# Editing a helical minibinder against a DUF3299 protein

Let's begin with the surface the binder covered: a hydrophobic patch rich in phenylalanine, an exposed strand edge beside it, and acidic residues around the rim. It belonged to our target, a DUF3299 domain-containing protein from Bacteroidota. The binder, 83 residues in three helices, laid its second helix across that patch.

The target: MRKLALILFLLSASITSMSAQNSPKEIDWKFLSKVDFVDKYFEEYEAWYLFPEFSEPIKKLDGKKVKIKGYVIPLDVEDNLYALSAYPFSSCFFCGGAGPESVMSLKFKAKPRHFDTDDVATFEGTLHLNTTDLDTFNYVLQNAQEVE

The starting binder: PSEKAQKIIDEAKELTNEIKEILQEVKKGDKSKYKEYKQELAKLALKLYLLMQFKAVDEEEFEEIEDALEEQQDEIIEFLESQ

A model of the two together, with the target as the first chain:
């Protein structure tokens, strides 16, 4: 009885831990601002680049499901290119007062509904910390889907 | 600059010219163009954020695009205040 109860307790703890790891983590732009930028030479492009050094809490979310709210910016609808921003961009370029940590690429799984610039919406997806693709932002939301 | 950075620069220059044309239509009283103007400004601002990550971008070209953006923001503000 004591040995069986110990085994069941260990199995329960393992199952709970795995379930918690699969739940979407709700994040915000204050959390994502915990990143530093350093100069790094990219030999492939023969160029210097402002390389993101993410905080440990951010690194732990790489490849994990997250949920985030922001302002939608349709960059190129035909090429499925959208950004999510901490700030509304259409009314003032400098109102954001922010750099690469305040924007995220949205990679939708399926063609999204129509968005106007600066529409407020919430998305779930897989967070990707991009350090190698210079054609997109450092934060990428893969398989993105709008949620309530 | 890298080939990818140069493509973003070229797109930003093209977009700057389109924004200037749209602003003239806004100034002529076409209120429907004001929404389009704001959308294109947001696109230009985001292209500048992408370019900020490239240290090897031609500094003069980057500054020209940045100055054009600031000029457009100043012009629309002045126009709106004159209404």
């Amino acid at each position: 009885m004591r040995k069986l109860a110990l085994i069941l307790f260990l199995l329960s703890a393992s199952i709970t831990s795995m379930s918690a790891q699969n739940s979407p983590k709700e994040i915000d732009w204050k959390f994502l601002s915990k990143v530093d930028f350093v100069d790094k030479y990219f030999e492939e492009y023969e160029a210097w680049y402002l390389f993101p050094e993410f905080s440990e809490p951010i690194k732990k979310l790489d490849g994990k499901k997250v949920k985030i709210k922001g302002y939608v910016i349709p960059l190129d609808v035909e090429d499925n290119l959208y950004a999510l921003s901490a700030y509304p961009f259409s009314s003032c370029f400098f109102c954001g007062g922010a750099g690469p940590e305040s924007v995220m690429s949205l990679k939708f799984k399926a063609k999204p509904r129509h968005f106007d610039t600066d529409d407020v919406a919430t998305f779930e997806g897989t967070l990707h910390l991009n350090t190698t693709d210079l054609d997109t932002f450092n934060y990428v939301l893969q398989n993105a889907q709008e949620v309530e | 600059p890298s080939e990818k950075a140069q493509k973003i620069i070229d797109e930003a220059k093209e977009l700057t010219n389109e924004i200037k044309e749209i602003l003239q239509e806004v100034k002529k009283g076409d209120k429907s163009k004001y929404k389009e103007y704001k959308q294109e400004l947001a696109k230009l601002a985001l292209k500048l954020y992408l370019l900020m990550q490239f240290k090897a971008v031609d500094e003069e070209e980057f500054e020209e695009i940045e100055d054009a953006l600031e000029e457009q923001q100043d012009e629309i503000i002045e126009f709106l205040e004159s209404q």

Every structure and every effect on binding here came from computation, not experiment. Each trial edited the baseline, meaning the best design so far. Edited positions are always the binder's, and I'll label their partners as the target's.

## Trial 1: A45R+M52W+L69Y

On helix 2, A45 rested against target F93 and M52 grazed target L50. L69, on helix 3, had no steady partner.

Were the binder to take on these edits, the predicted result would be a loss of binding. The variant could not be placed reliably, so no contacts explained the loss, and the starting design remained the baseline.

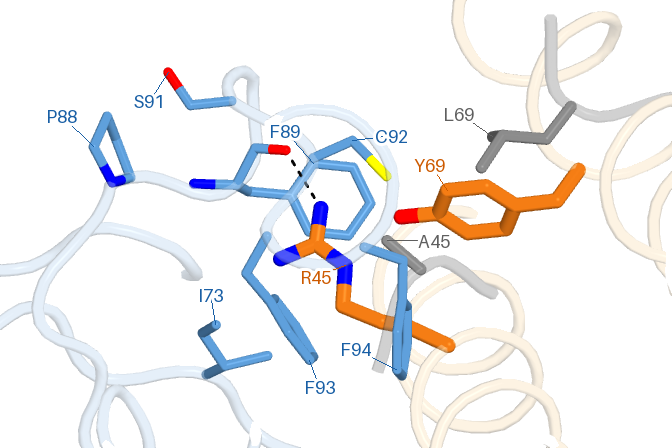
A45R and L69Y near target F89, F93 and F94, with old side chains gray, new ones orange and target residues blue. Only one of the repeated predictions is pictured each time, with dashes for its possible hydrogen bonds; the description keeps to bonds found in a majority of the models.

## Trial 2: Q53R+F54I+Q73K

Q53, ending helix 2, touched target Y49 and P100, hydrogen-bonded to target N138 and paired backbones with target L50. In the following loop, F54 lay on target L134, while Q73 on helix 3 skimmed target C92 and F93.

Modelled engagement of the target intensified greatly, and this variant became the baseline. R53 kept the backbone pairing and bonded to the backbone of target L134 and T136. I54 settled on target A47 and Y49, and K73 on target F94 and C95. Arginine's reach and hydrogen-bond donors plausibly suited that target loop, though no edit was tested alone.

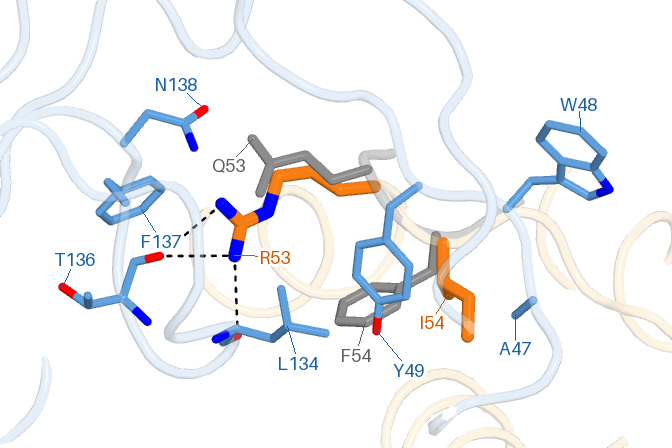
Q53R and F54I near target A47, Y49, L134 and T136.

## Trial 3: S2T+A42Y

Near the N-terminus, S2 touched target Y45 and E46, bonding to the former's backbone. A42, on helix 2, sat against target F89.

Predicted affinity turned out much lower. T2 kept serine's contacts. Y42 reached target I73 and T117 too, but binder K35 and K38 lost their salt bridges, suggesting that the ring propped up that end of the helix.

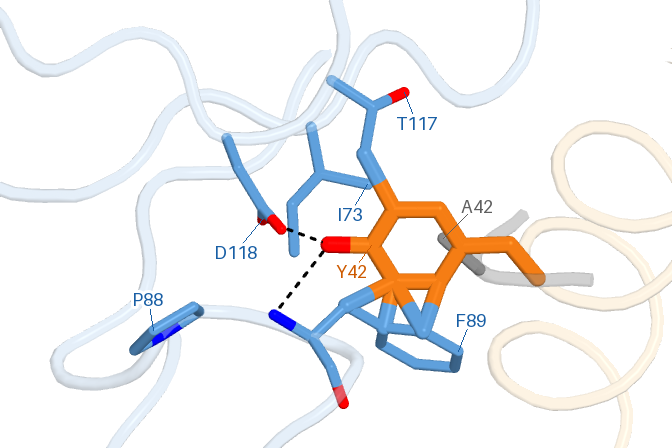
A42Y near target I73, F89 and T117.

## Trial 4: L41M+L46F+K47N

Now consider the middle of helix 2. L46 nestled among target I73, L75, F93, V103 and F137, while L41 met target F89 and K47 brushed target L75.

In the model, this variant engaged the target far less strongly than the baseline did. M41 kept its partner and N47 had none. The binder shifted, and F46 retained only target L75 and F137. A rigid ring probably fitted this hollow less well than leucine.

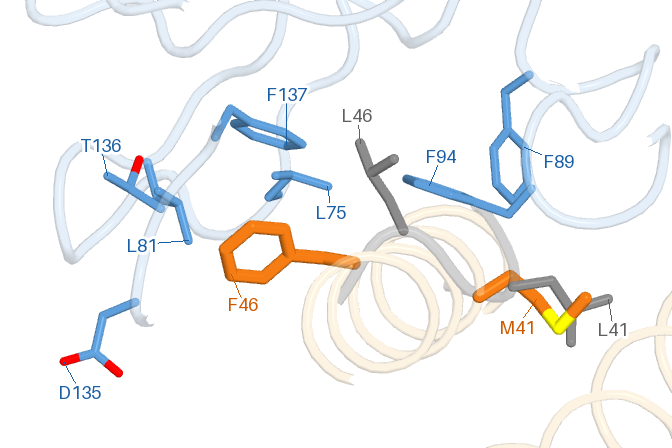
L46F and L41M near target L75, F89 and F137.

## Trial 5: K38L+Q39H

Early in helix 2, K38 leaned on target F89 and formed a salt bridge with target D118. Q39 hydrogen-bonded to target D116.

Adopting this pair would be expected to bring a large loss of binding. H39 bonded to target T117 and the backbone of target P74, but L38 only grazed target F89. Lysine may have mattered by offering both a hydrocarbon stem and a charged tip.

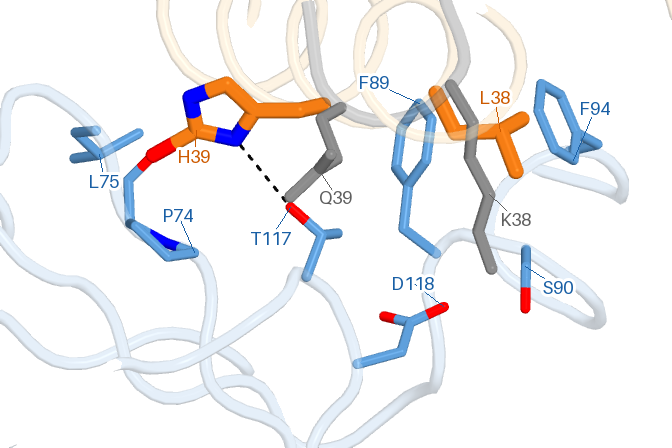
Q39H and K38L near target P74, F89, T117 and D118.

## Trial 6: L41V+R53F+I77F

L41 touched target F89, R53 bonded to the backbone of target L50, L134 and T136, and I77 on helix 3 covered target C92 and C95.

Computed engagement waned sharply, with no trustworthy structure to inspect. A phenylalanine side chain cannot donate arginine's hydrogen bonds, but that explanation remained a guess.

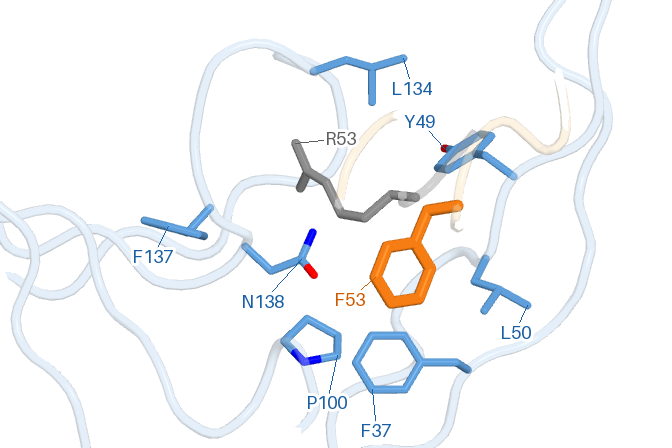
R53F near target Y49, L50, P100 and L134.

## Trial 7: S2R+A42R+Y49F

S2 lay by target Y45 and E46, and A42 by target F89. The binder's Y49, on helix 2, bonded to the backbone of target A98 and G99.

Affinity was predicted to be much lower. R2 formed a salt bridge with target E46, and F49 traded hydrogen bonds for contact with target F93 and F137. R42 stayed on target F89, but binder K38 left that ring and K35 lost its salt bridge, again suggesting crowding at position 42.

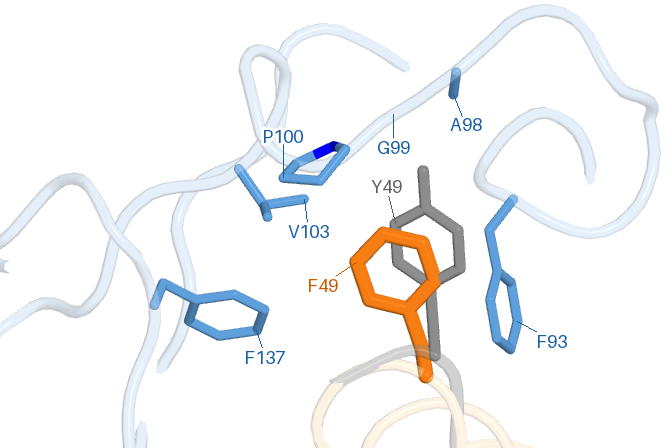
Y49F near target F93, A98, G99 and F137.

## Trial 8: A5R+V57K+Q72I

A5, on helix 1, made glancing contact with target Y45 and A47, as did loop residue V57 with target E46 and A47. Q72, on helix 3, had no regular partner.

This variant was predicted to engage the target more strongly than the baseline, and replaced it. R5 made a salt bridge and a backbone hydrogen bond with target E46. K57 paired with target D39 and lay on target W48, while I72 stayed out of steady contact. Positive charges probably complemented the acidic rim.

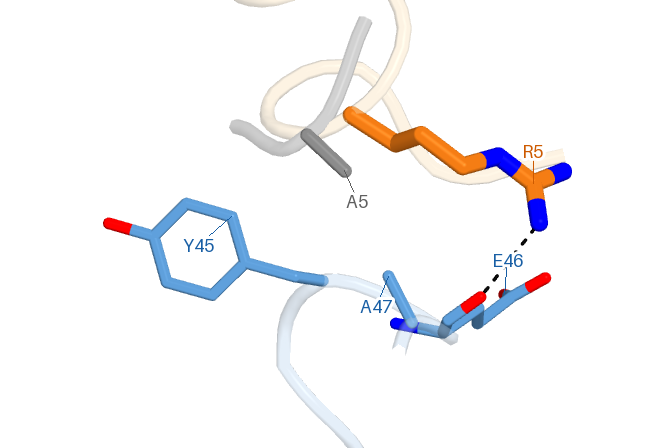
A5R near target Y45, E46 and A47.

## Trial 9: R5Y+R53M

R5 held target E46, and R53's side chain bonded to target Y49, L134 and T136.

With both replaced, the computed result was essentially no change in binding, so the baseline stayed. Y5 rested on target A47. M53 lay against target Y49, L50 and P100 and kept the backbone pairing. Nonpolar contact may have offset the missing polar bonds.

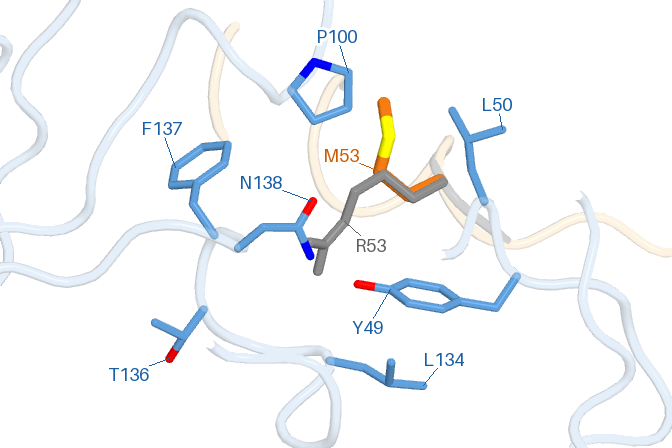
R53M near target Y49, L50 and P100.

## Trial 10: R5K+A42L+I77W

Here each helix took one edit. R5 had paired with target E46, A42 had faced target F89, and I77 had touched target C95.

Predicted engagement fell steeply. K5 lost the salt bridge, W77 added target S90, and L42 met target F89 while binder K38 came off it. Bulk at position 42 was once more a suspect.

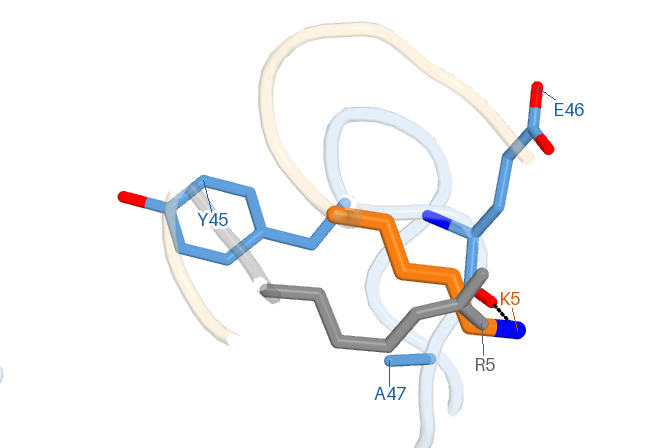
R5K near target Y45, E46 and A47.

## Trial 11: R5K+K47F+I76V

R5 gripped target E46, K47 skimmed target L75, and I76 on helix 3 spanned target F89 and F94.

Modelled affinity came out far lower. F47 settled on target L75, but K5 made no salt bridge, V76 lost target F89, and binder K38 let go of target F89 and D118. Those losses apparently outweighed the added contact.

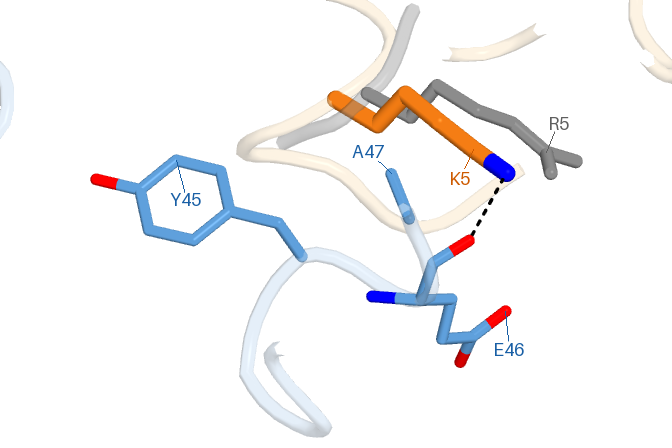
R5K beside target Y45, E46 and A47.

## Trial 12: L50K+R53Y+L80Q

The binder's L50 covered target T136 and F137, next to R53's bonds with that loop. L80, late in helix 3, touched target F89, S90 and C92.

The variant was predicted to engage the target less strongly than the baseline. K50 and Q80 bonded to the backbone of target D135 and F89, respectively. Y53 kept the backbone pairing but lost the loop bonds. The new polar contacts perhaps repaid too little of what was removed.

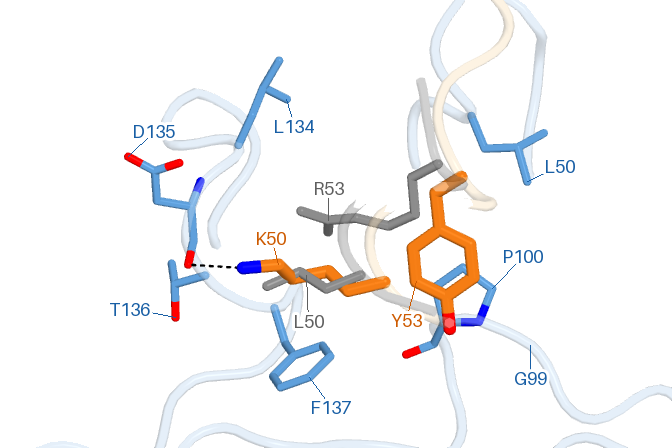
R53Y and L50K near target L50, P100, D135 and F137.

## Trial 13: I8M+A42S+L80K

I8, on helix 1, rested on target Y45, while A42 and L80 both bordered target F89.

Were the binder to accept these edits, we would expect a large loss of binding. No dependable placement emerged. Polar groups beside target F89 may have been unfavorable, but there were no contacts to check.

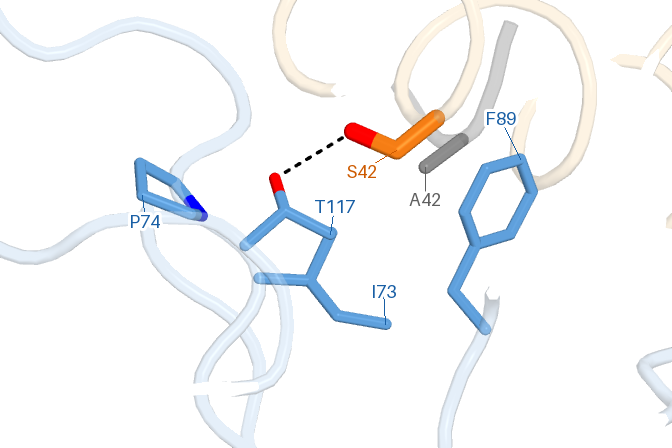
A42S near target I73, F89 and T117.

## Trial 14: L46Y+R53Y+K73F

L46 filled its hollow, R53 linked target L50 with target L134 and T136, and K73 lay along target F94 and C95.

Engagement weakened greatly in the model. Y46 bonded to target S85 but lost target V103 and F137, Y53 scarcely reached target L50, and F73 kept only target F94. Together, the three rings probably prevented close seating.

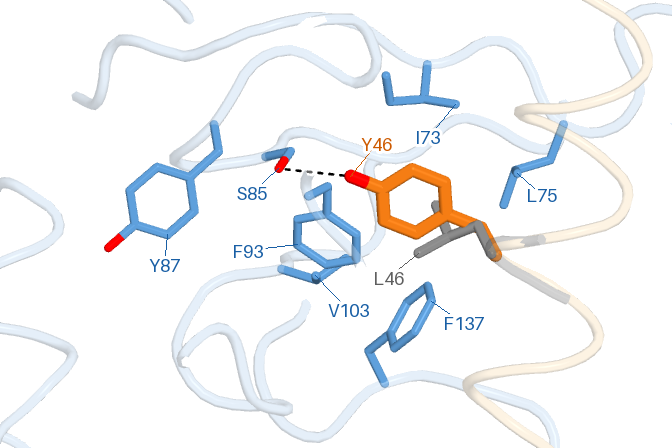
L46Y near target I73, L75, S85 and F93.

## Trial 15: L41K+L50V+A56V

L41 met target F89, binder L50 covered target T136 and F137, and loop residue A56 brushed target A47.

Computed affinity proved much lower, and the binder's position was too uncertain to show why. Adding charge at 41 or shortening 50 could have thinned the hydrophobic contact.

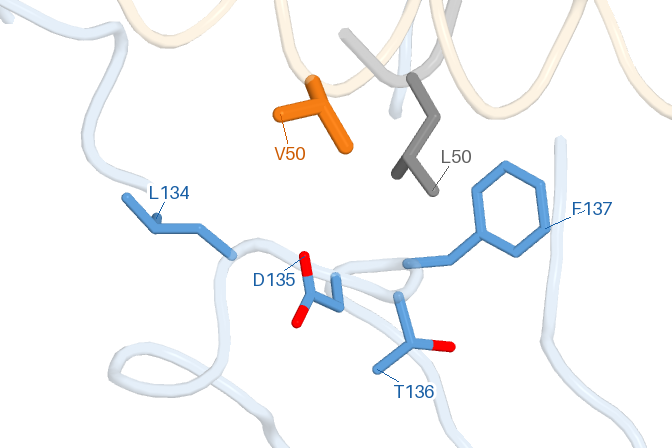
L50V near target D135, T136 and F137.

## Trial 16: L46R+I76L

L46 sat among hydrophobic side chains, including target I73, L75 and F137. I76 touched target F89 and F94.

This variant was computed to engage far less strongly than the baseline, and yielded no reliable complex. Burying arginine's charge seemed the likelier cause, though it was not tested alone.

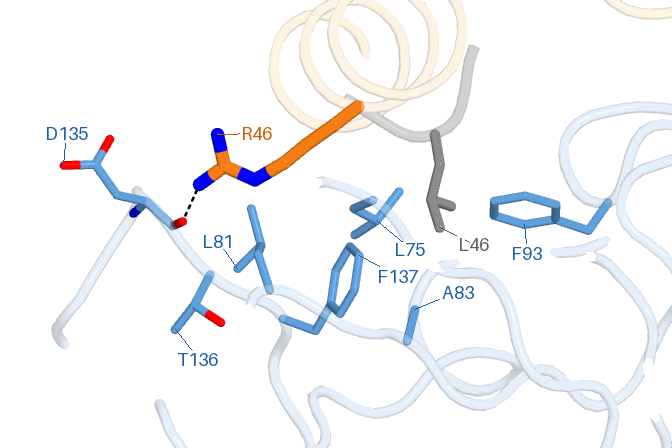
L46R near target L75, F93 and F137.

## Trial 17: S2D+Y49F+I54E

S2 bonded to the backbone of target E44, and binder Y49 to that of target A98 and G99. I54 touched target Y49 and L134.

Taking on these edits brought a large predicted loss of binding. F49 lay against target G99, P100 and F137, and E54 bonded to target Y49. D2 sat close to target E46, so repulsion at the acidic rim plausibly contributed.

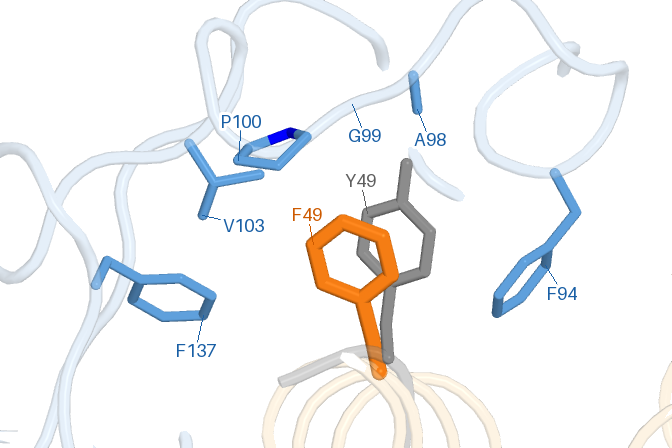
Y49F near target A98, G99, P100 and F137.

## Trial 18: Y49M+E59N

Besides bonding to target A98 and G99, binder Y49 leaned on target F94. Loop residue E59 had no lasting contact.

Predicted engagement intensified, and the variant became the baseline. M49 only lightly touched its neighbors, including target F93, P100 and F137, and N59 found no partner. The contacts did not readily explain the gain. A flexible side chain may have eased the fit, or shedding a negative charge may have helped.

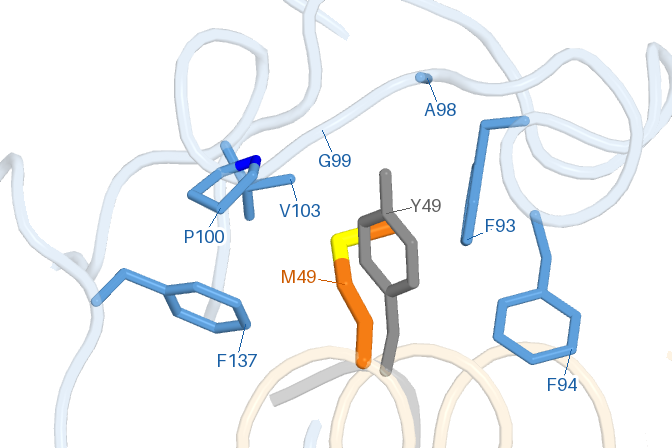
Y49M near target F93, F94, P100 and F137.

## Trial 19: A42E+R53K+I76V

A42 faced target F89, R53 bonded to target L134 and T136, and I76 now touched target F89, C92 and C95.

Predicted affinity ended up far lower. K53 lost the bond to target L134, and V76 merely grazed target F94. With E42 against target F89, binder K35 and K38 again lost contacts, consistent with crowding.

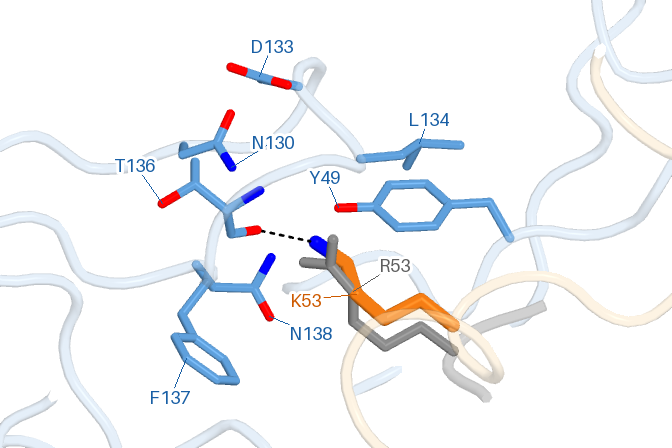
R53K near target Y49, L134 and T136.

## What this target wanted

The best design came from trial 18. It carried A5R+Y49M+Q53R+F54I+V57K+E59N+Q72I+Q73K and was predicted to bind far better than the start, with a confidently modelled interface.

Its sequence: PSEKRQKIIDEAKELTNEIKEILQEVKKGDKSKYKEYKQELAKLALKLMLLMRIKAKDNEEFEEIEDALEEIKDEIIEFLESQ

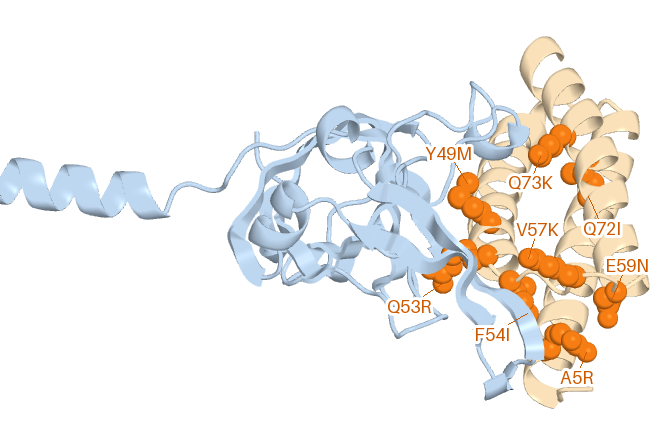
The final complex, with the target pale blue, the binder pale orange and side chains that differ from the start as orange spheres.

So what should we take away? Edits always came in groups, so each preference is an inference. The predictions favored a compact hydrophobic face on helix 2: leucine at 46 in the central hollow, alanine at 42 and leucine at 41 against target F89, and leucine at 50 over target F137. Methionine served at 49 without tyrosine's hydrogen bonds. On helix 3, K73, I76, I77 and L80 covered the target stretch from F89 to C95.

At 53, the predictions favored a long, flexible side chain that preserved backbone pairing with target L50: arginine, or possibly methionine. Around the rim they favored positive charge, with binder K4, R5, K35, K38, K55 and K57 facing the target's acidic residues.

They disfavored variants with anything larger than alanine at 42, rings or charge at 46, aromatics at 53, or added negative charge near target E46.